Mutating a nanobody against archaeal VapC

The target was VapC, an archaeal ribonuclease. Its binding site spanned helices and loops, with hydrophobic side chains bordered by charged ones.

Target sequence: MIIIDTDILIEIFDKKSEKGAEALKRVLESGEDISITAINLHEILYGLQKYAKPVMEVLRLPVLSYTKRDASLSAKIELEAESRGLPIRRTDAMIASIAINNGASLYTLDIKHFKPLEALGLKLFP

Starting nanobody: EVQLVESGGGVVQPGGSLRLSCAASGFLISDNYMYWYRQAAGIERELIASIFSEENINYVDSVKGRFTISRDNSENTMYLQMNSLRAEDTGLYYCTALHLEVDPRTFRVGEYWGQGTLVTVSS

Predicted structure:
């Protein structure tokens, strides 16, 4: 299972860019099912609705909840990243915890911020 | 059921024109990443044009200025207007789509292909 991060969702649904098309082709070639997190859903809906853009395509996507188990792991990830001096947003830690707890790979353009989290159990989609 | 059906292929002389059509059913072309490919005999399929939105239309260099991709959302049909045709444009032309499949259990990226329509440019 591949979790699609918000920056890729923007390319696919907001911009409908060549990067978005490339992302879809890479996911197709993998043969894996896709999902997003509730955190990603919040971010993409905010961005689309702020500019009065359609949301129906995004609302059809399967969504993974942010659970108690995810919150527990997310807090540990955030503290560990801070102790290592890694720049991390709280939302990045939350997304990473959902990915880890669901055995999913994260597909993101933000390699700089997520790559270090591989040491904490995150899998990145190549 | 997703289906793409190409039409409008035929035999033309060099410098001639053809308009290809791709009628879609089972999805909306406005919601999808749409492409035209061609395949000459003994060659791999070649991407020639794409339309992702009215603001994102792309062509390969060999067809720029000669071919125009467009769509009619009310007819759920994509077009390829081909002008100034050359012998090198001879081949089987496919319309294709990238689509997120709406499956009750799983969401996957789908790739859909038409059967192709033959274009022959000969003197």
């Amino acid at each position: 299972m591949i979790i699609i991060d918000t920056d890729i969702l923007i390319e696919i649904f907001d911009k409908k860019s060549e990067k978005g098309a490339e992302a879809l082709k890479r996911v197709l070639e993998s043969g894996e099912d896709i999902s997003i997190t509730a955190i990603n859903l919040h971010e993409i809906l905010y961005g689309l609705q702020k500019y009065a853009k359609p949301v129906m395509e995004v609302l059809r996507l399967p969504v993974l909840s942010y659970t108690k188990r995810d919150a527990s792991l997310s807090a540990k990830i955030e503290l560990e990243a801070e102790s290592r001096g890694l720049p991390i947003r709280r939302t990045d830690a939350m997304i990473a915890s959902i990915a880890i707890n669901n055995g999913a790979s994260l597909y993101t353009l933000d390699i700089k911020h997520f790559k270090p989290l591989e040491a904490l159990g995150l899998k990145l989609f190549p | 059921e997703v289906q793409l059906v190409e039409s409008g292929g035929g035999v033309v002389q060099p410098g001639g024109s053809l308009r290809l059509s791709c009628a879609a059913s089972g999805f909306l072309i406005s919601d999808n990443y749409m492409y035209w490919y061609r395949q000459a005999a003994g060659i791999e399929r070649e991407l020639i044009a794409s339309i992702f939105s009215e603001e994102n239309i792309n062509y390969v260099d060999s067809v720029k200025g000669r071919f125009t991709i467009s769509r009619d959302n009310s007819e759920n049909t994509m077009y390829l207007q081909m002008n100034s045709l050359r012998a090198e444009d001879t081949g089987l032309y496919y319309c294709t789509a990238l689509h997120l499949e709406v499956d009750p259990r799983t969401f996957r990226v789908g790739e859909y292909w038409g059967q192709g329509t033959l274009v022959t440019v000969s003197s």

All structures and outcomes here were computed, not measured. Residues are numbered sequentially along each chain. Every mutation was in the nanobody, and each mutant was compared with the reference, the best design so far.

D31I/F52I changed Asp31, beside the target's like-charged Glu57, and Phe52, which lay against target residues 16 to 18 and Ala21. The binder was predicted to bind far less tightly. No reliable pose emerged, perhaps because isoleucine could not replace the broad aromatic ring, though either mutation could be responsible.

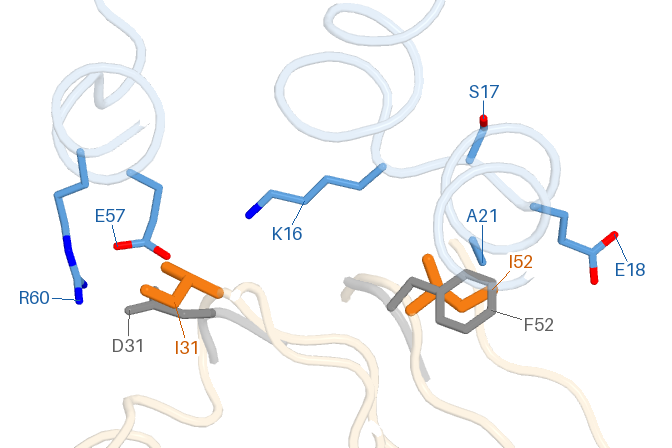
F52I/D31I, with old side chains gray, new ones orange, and target residues including Lys16 and Glu57 blue. Throughout, dashed lines are the polar contacts of just the one model drawn; the discussion ignores those that don't recur across predictions.

S30I/V109W replaced Ser30, whose backbone hydrogen-bonded to target Lys16, and Val109, nestled against target Leu24, Val27 and Leu28. Predicted binding deteriorated sharply. The binder's placement became uncertain, and tryptophan may have been too bulky for that patch.

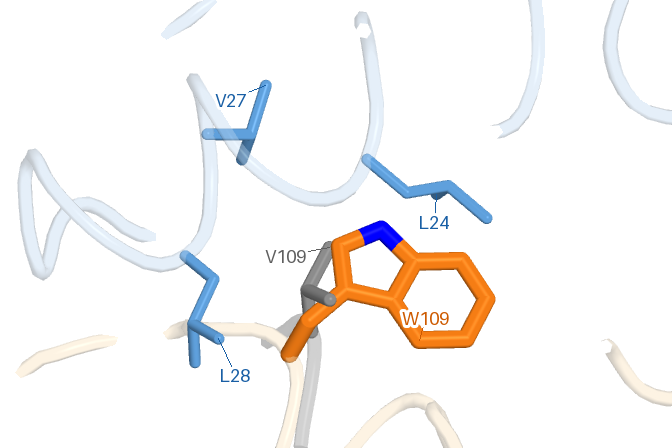
V109W overlaid on the reference pose, near target Leu24, Val27 and Leu28.

D31Q/Y35H removed the charge beside target Glu57 and replaced Tyr35, which rested on target Lys25. Its computed affinity came out behind the reference. Without a dependable pose, the contacts could not explain why.

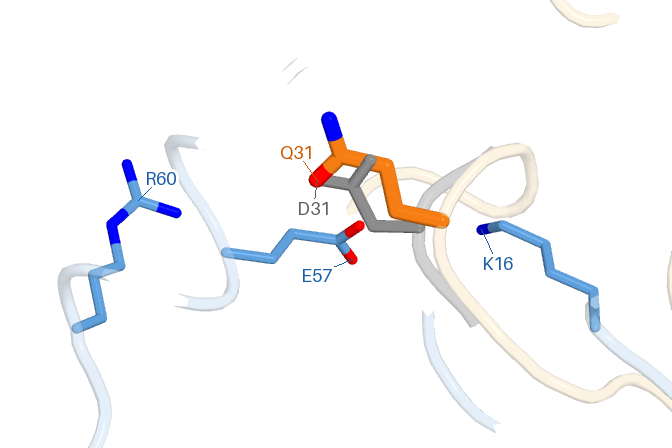
D31Q near target Lys16, Glu57 and Arg60.

D31E/V102I lengthened both the acid beside target Glu57 and Val102, which had no steady contact. The predicted binding call was a gain. Glu31 formed a salt bridge with target Arg60, and Ile102 touched the same arginine, suggesting that extra reach helped. This mutant became the reference.

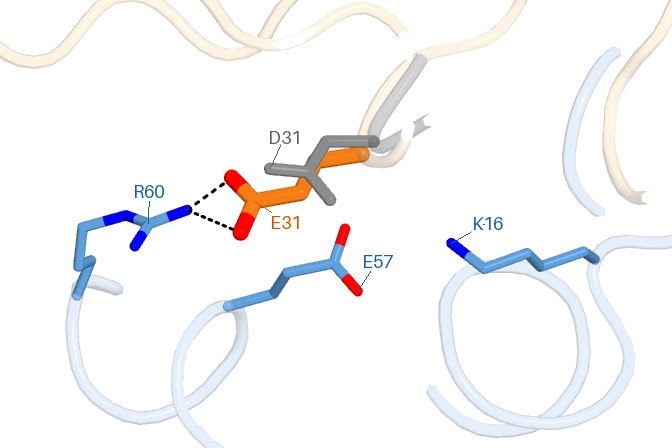
D31E near target Lys16, Glu57 and Arg60.

Y33T/F107I/R108N/V109S altered Tyr33 and Phe107, hydrogen-bonded to the target backbone at Ile12 and Ile34 respectively, Arg108, paired with target Asp33, and Val109 on the target's Leu24 patch. The modelled binder appeared to bind much less tightly. It had no convincing pose, plausibly because so much nonpolar surface was removed.

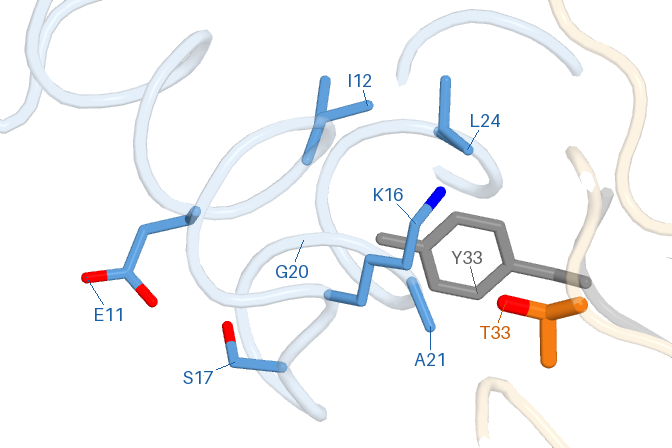
Y33T overlaid on the reference pose, near target Ile12, Lys16 and Leu24.

E31F/N58I/L98D/R108N replaced residues that contacted the target's Arg60, Glu18, Lys25 and Asp33, respectively. The takeaway was a steep fall in predicted binding. The pose was unresolved, but giving up salt bridges and a hydrogen-bonding side chain together was probably costly.

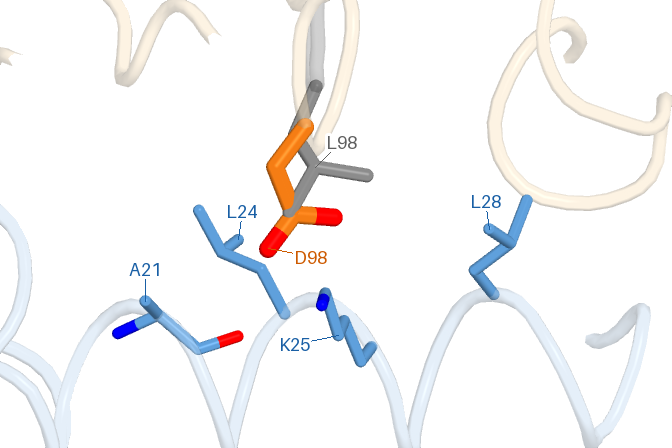
L98D overlaid on the reference pose, near target Leu24, Lys25 and Leu28.

S30A/N56L/G110D/E111S changed Ser30, which grazed target Lys16, Asn56, hydrogen-bonded to that lysine's backbone, and Gly110 and Glu111, both beside target Leu28. Computed affinity came out far behind. No trustworthy pose was available to single out a cause.

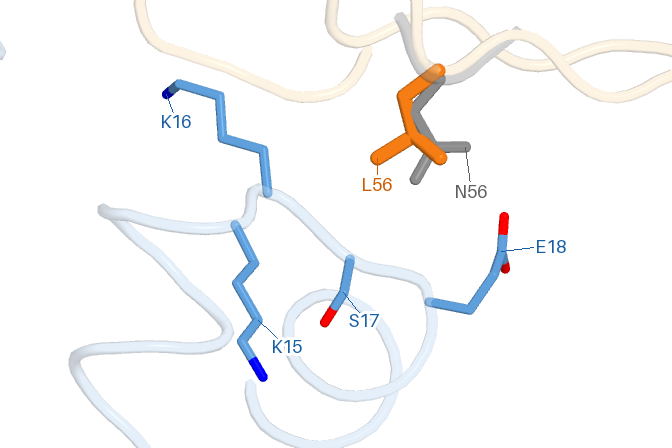
N56L overlaid on the reference pose, near target Lys15 through Glu18.

E31H/D103L replaced Glu31, which bridged to target Arg60 but sat near target Glu57, and Asp103, which lacked steady contacts. The call was a predicted gain. His31 lost the bridge but still touched Glu57, Leu103 brushed target Asp33 and Pro62, and binder Thr106 gained a hydrogen bond to Asp33. Removing negative charge near the target's acids may have helped. Both mutations entered the reference.

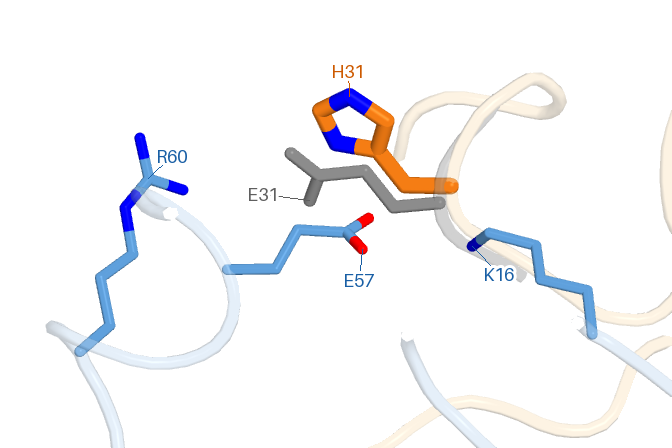
E31H near target Lys16, Glu57 and Arg60.

H31E/L98I/I102V/L103D changed His31 on target Glu57, Leu98 on target Lys25, and Ile102 and Leu103 beside target Pro62. The binder was expected to bind far less tightly. Glu31 regained its salt bridge, but Asp103 made no steady contact and binder Thr106 lost its hydrogen bond. Since Glu31 had featured in an earlier gain, the other mutations seemed likelier causes.

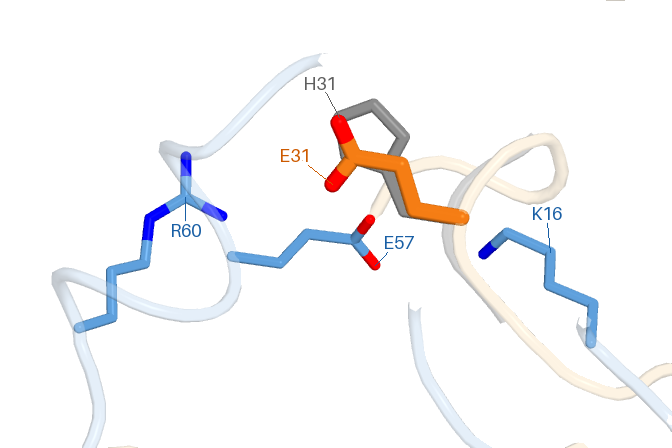
H31E near target Lys16, Glu57 and Arg60.

I29V/H31E/H99V/L100I altered Ile29 and His99, neither in steady contact, along with His31 on target Glu57 and Leu100 on target Phe13. Predicted binding improved. Glu31 bridged to target Arg60 and made a backbone hydrogen bond to target Lys16, while Ile100 reached both Phe13 and target Leu24. These additions may have outweighed the loss of binder Arg108's salt bridge. All four mutations were carried forward.

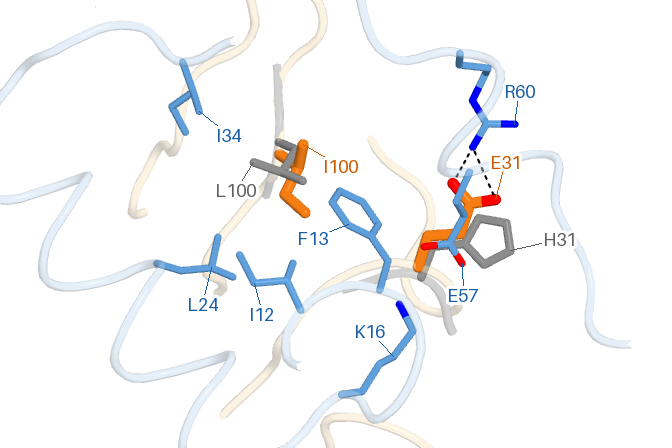
H31E/L100I near target Phe13, Lys16, Leu24 and Arg60.

Y35R/S53M/I100N/T106L replaced Tyr35, now only skimming target Ala21 and Lys25, Ser53 on target Lys16, Ile100 on target Phe13 and Leu24, and Thr106, hydrogen-bonded to target Asp33. Modelled affinity fell far behind the reference. The pose was uncertain, but polar asparagine on a hydrophobic patch and leucine beside an acid were plausible mismatches.

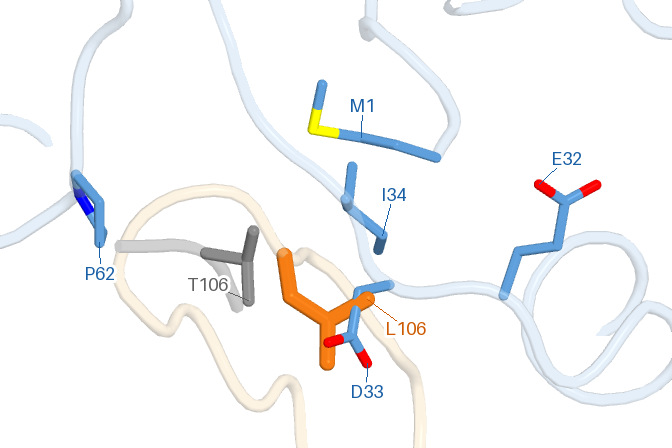
T106L overlaid on the reference pose, near target Asp33, Ile34 and Pro62.

R105H/T106S changed Arg105, in light contact with target Ser35 and Pro62, and Thr106, the partner of target Asp33. The predicted call was essentially no change, so the reference stayed. His105 remained peripheral and Ser106 kept the hydrogen bond, suggesting that the hydroxyl mattered more than threonine's methyl group.

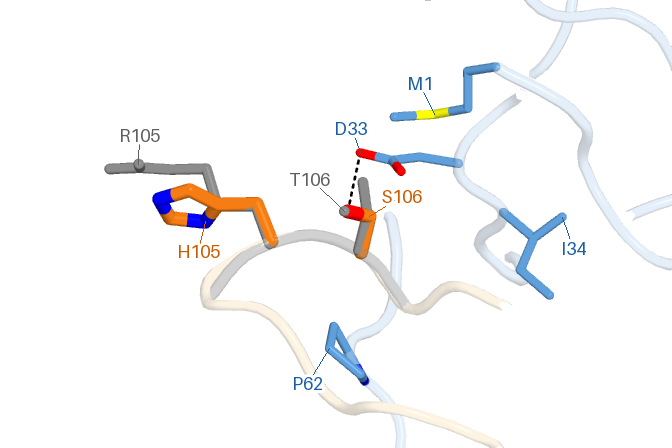
R105H/T106S near target Asp33, Ile34 and Pro62.

L103V/F107R altered Leu103, which brushed target Asp33 and Pro62, and Phe107, which lay across target residues 34 to 36, Leu61 and Pro62. In the prediction, the binder held less tightly. Arg107 kept the backbone hydrogen bond with target Ile34 and added a bond to target Arg60's backbone, but covered less of the patch, while Val103 lost steady contact. Reduced hydrophobic packing was the likely cost.

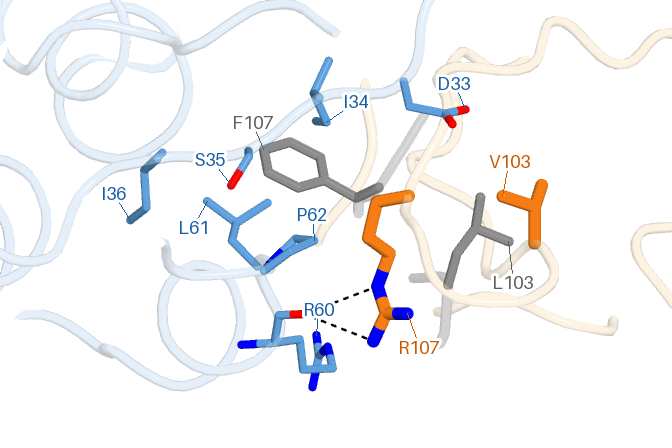
L103V/F107R near target Ile34, Arg60, Leu61 and Pro62.

F52S/L103G/T106S/G110A changed Phe52, spread over target residues 16 to 18 and Ala21, Leu103 and Thr106 by target Asp33, and Gly110, which grazed target Leu28. Computed binding deteriorated. Ser52 hydrogen-bonded to target Lys16's backbone but lost the ring's wider contacts, and binder Tyr33 shifted off target Ile12. The missing ring or a more flexible loop at Gly103 could explain the decline.

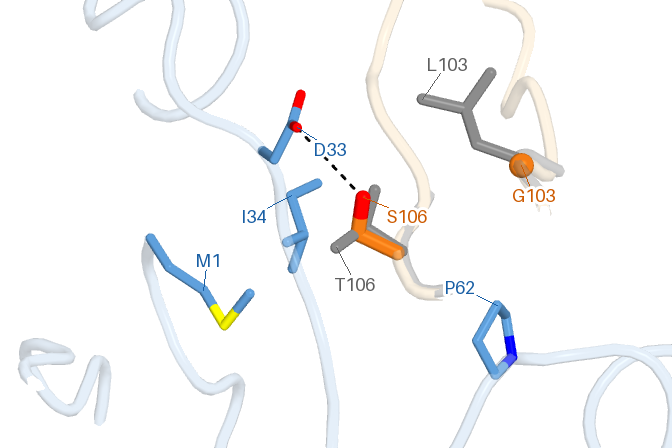
L103G/T106S near target Asp33, Ile34 and Pro62.

N56R/G110A replaced Asn56, bonded to target Lys16's backbone, and Gly110 beside target Leu28. Predicted affinity came out about even, leaving the reference in place. Arg56 bonded to target Lys15's backbone instead, apparently a fair trade, and Ala110 stayed at the margin.

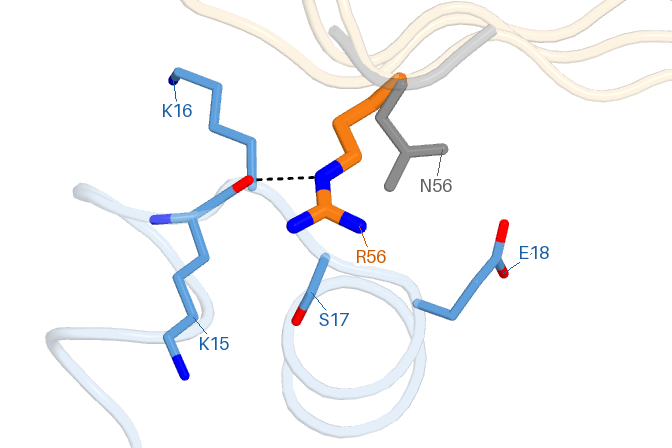
N56R near target Lys15 through Glu18.

Y35E/R108Y changed two lightly engaged residues, Tyr35 near target Ala21 and Lys25, and Arg108 near target Asp33 and Ile34. The computed call was no real change, and neither mutation was kept. Glu35 formed a salt bridge with Lys25, but binder Tyr33 lost its hold on target Ile12, possibly cancelling the benefit. Tyr108 made only glancing contacts.

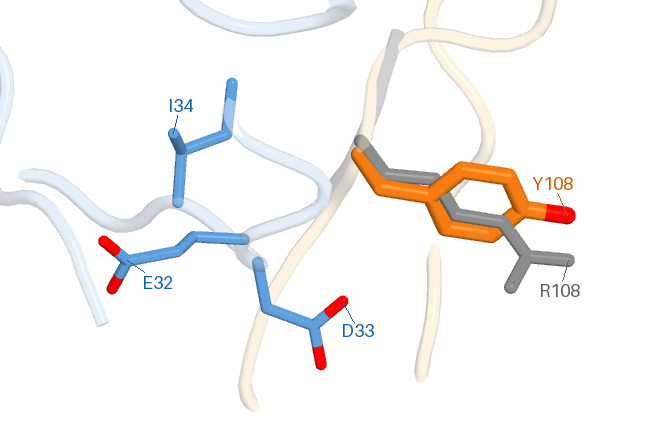
R108Y near target Glu32, Asp33 and Ile34.

I102Y/V109F put aromatic rings in place of Ile102, on target Leu61 and Pro62, and Val109, on target Leu24, Val27 and Leu28. The binder was predicted to bind much less tightly. Tyr102 traded Pro62 for target Arg60, and Phe109 reached target Ile4 and Ile34 but left Leu28. Binder Ile100 and Glu111 also lost contacts, suggesting that the added bulk displaced the CDR3 loop.

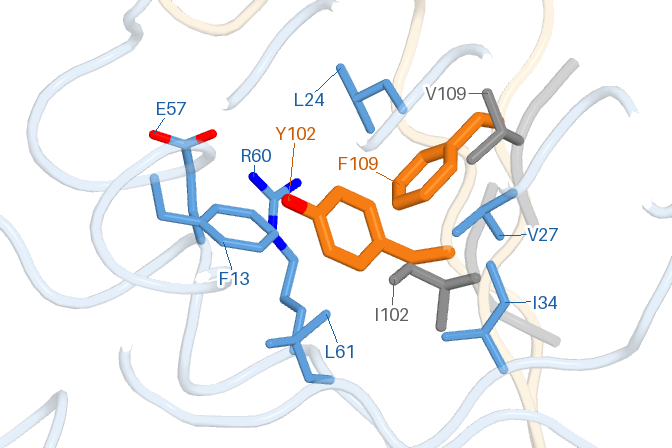
I102Y/V109F near target Leu24, Val27, Ile34, Arg60 and Leu61.

The best design overall was therefore I29V/D31E/H99V/L100I/V102I/D103L. It ranked far above the start in predicted binding, and its interface was modelled with confidence.

Final sequence: EVQLVESGGGVVQPGGSLRLSCAASGFLVSENYMYWYRQAAGIERELIASIFSEENINYVDSVKGRFTISRDNSENTMYLQMNSLRAEDTGLYYCTALVIEILPRTFRVGEYWGQGTLVTVSS

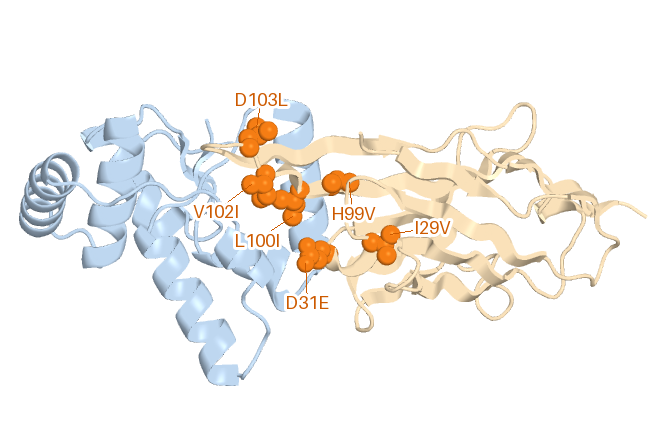
The final complex, with the target pale blue, the binder pale orange, and side chains that differ from the start as orange spheres.

The predictions favored a hydrophobic CDR3 with closely fitted side chains: Ile100 against target Phe13 and Leu24, Ile102 and Phe107 against target Leu61 and Pro62, and compact Val109 against target Leu24, Val27 and Leu28. Leucine also seemed preferable at binder position 103. In the other loops, aromatic Tyr33 and Phe52 covered the target surface around Lys16 and Ala21.

Around that core, the predictions favored a hydroxyl at binder position 106 for target Asp33, a hydrogen-bond donor at 56 for the target backbone, and Glu31 reaching target Arg60, although histidine also served there. Binder positions 35, 105, 108 and 110 tolerated some change. Because mutations always came in groups, these individual roles remain inferences. They argue against shrinking the aromatics, putting polar groups on the hydrophobic patches, or crowding positions 102 and 109 with rings.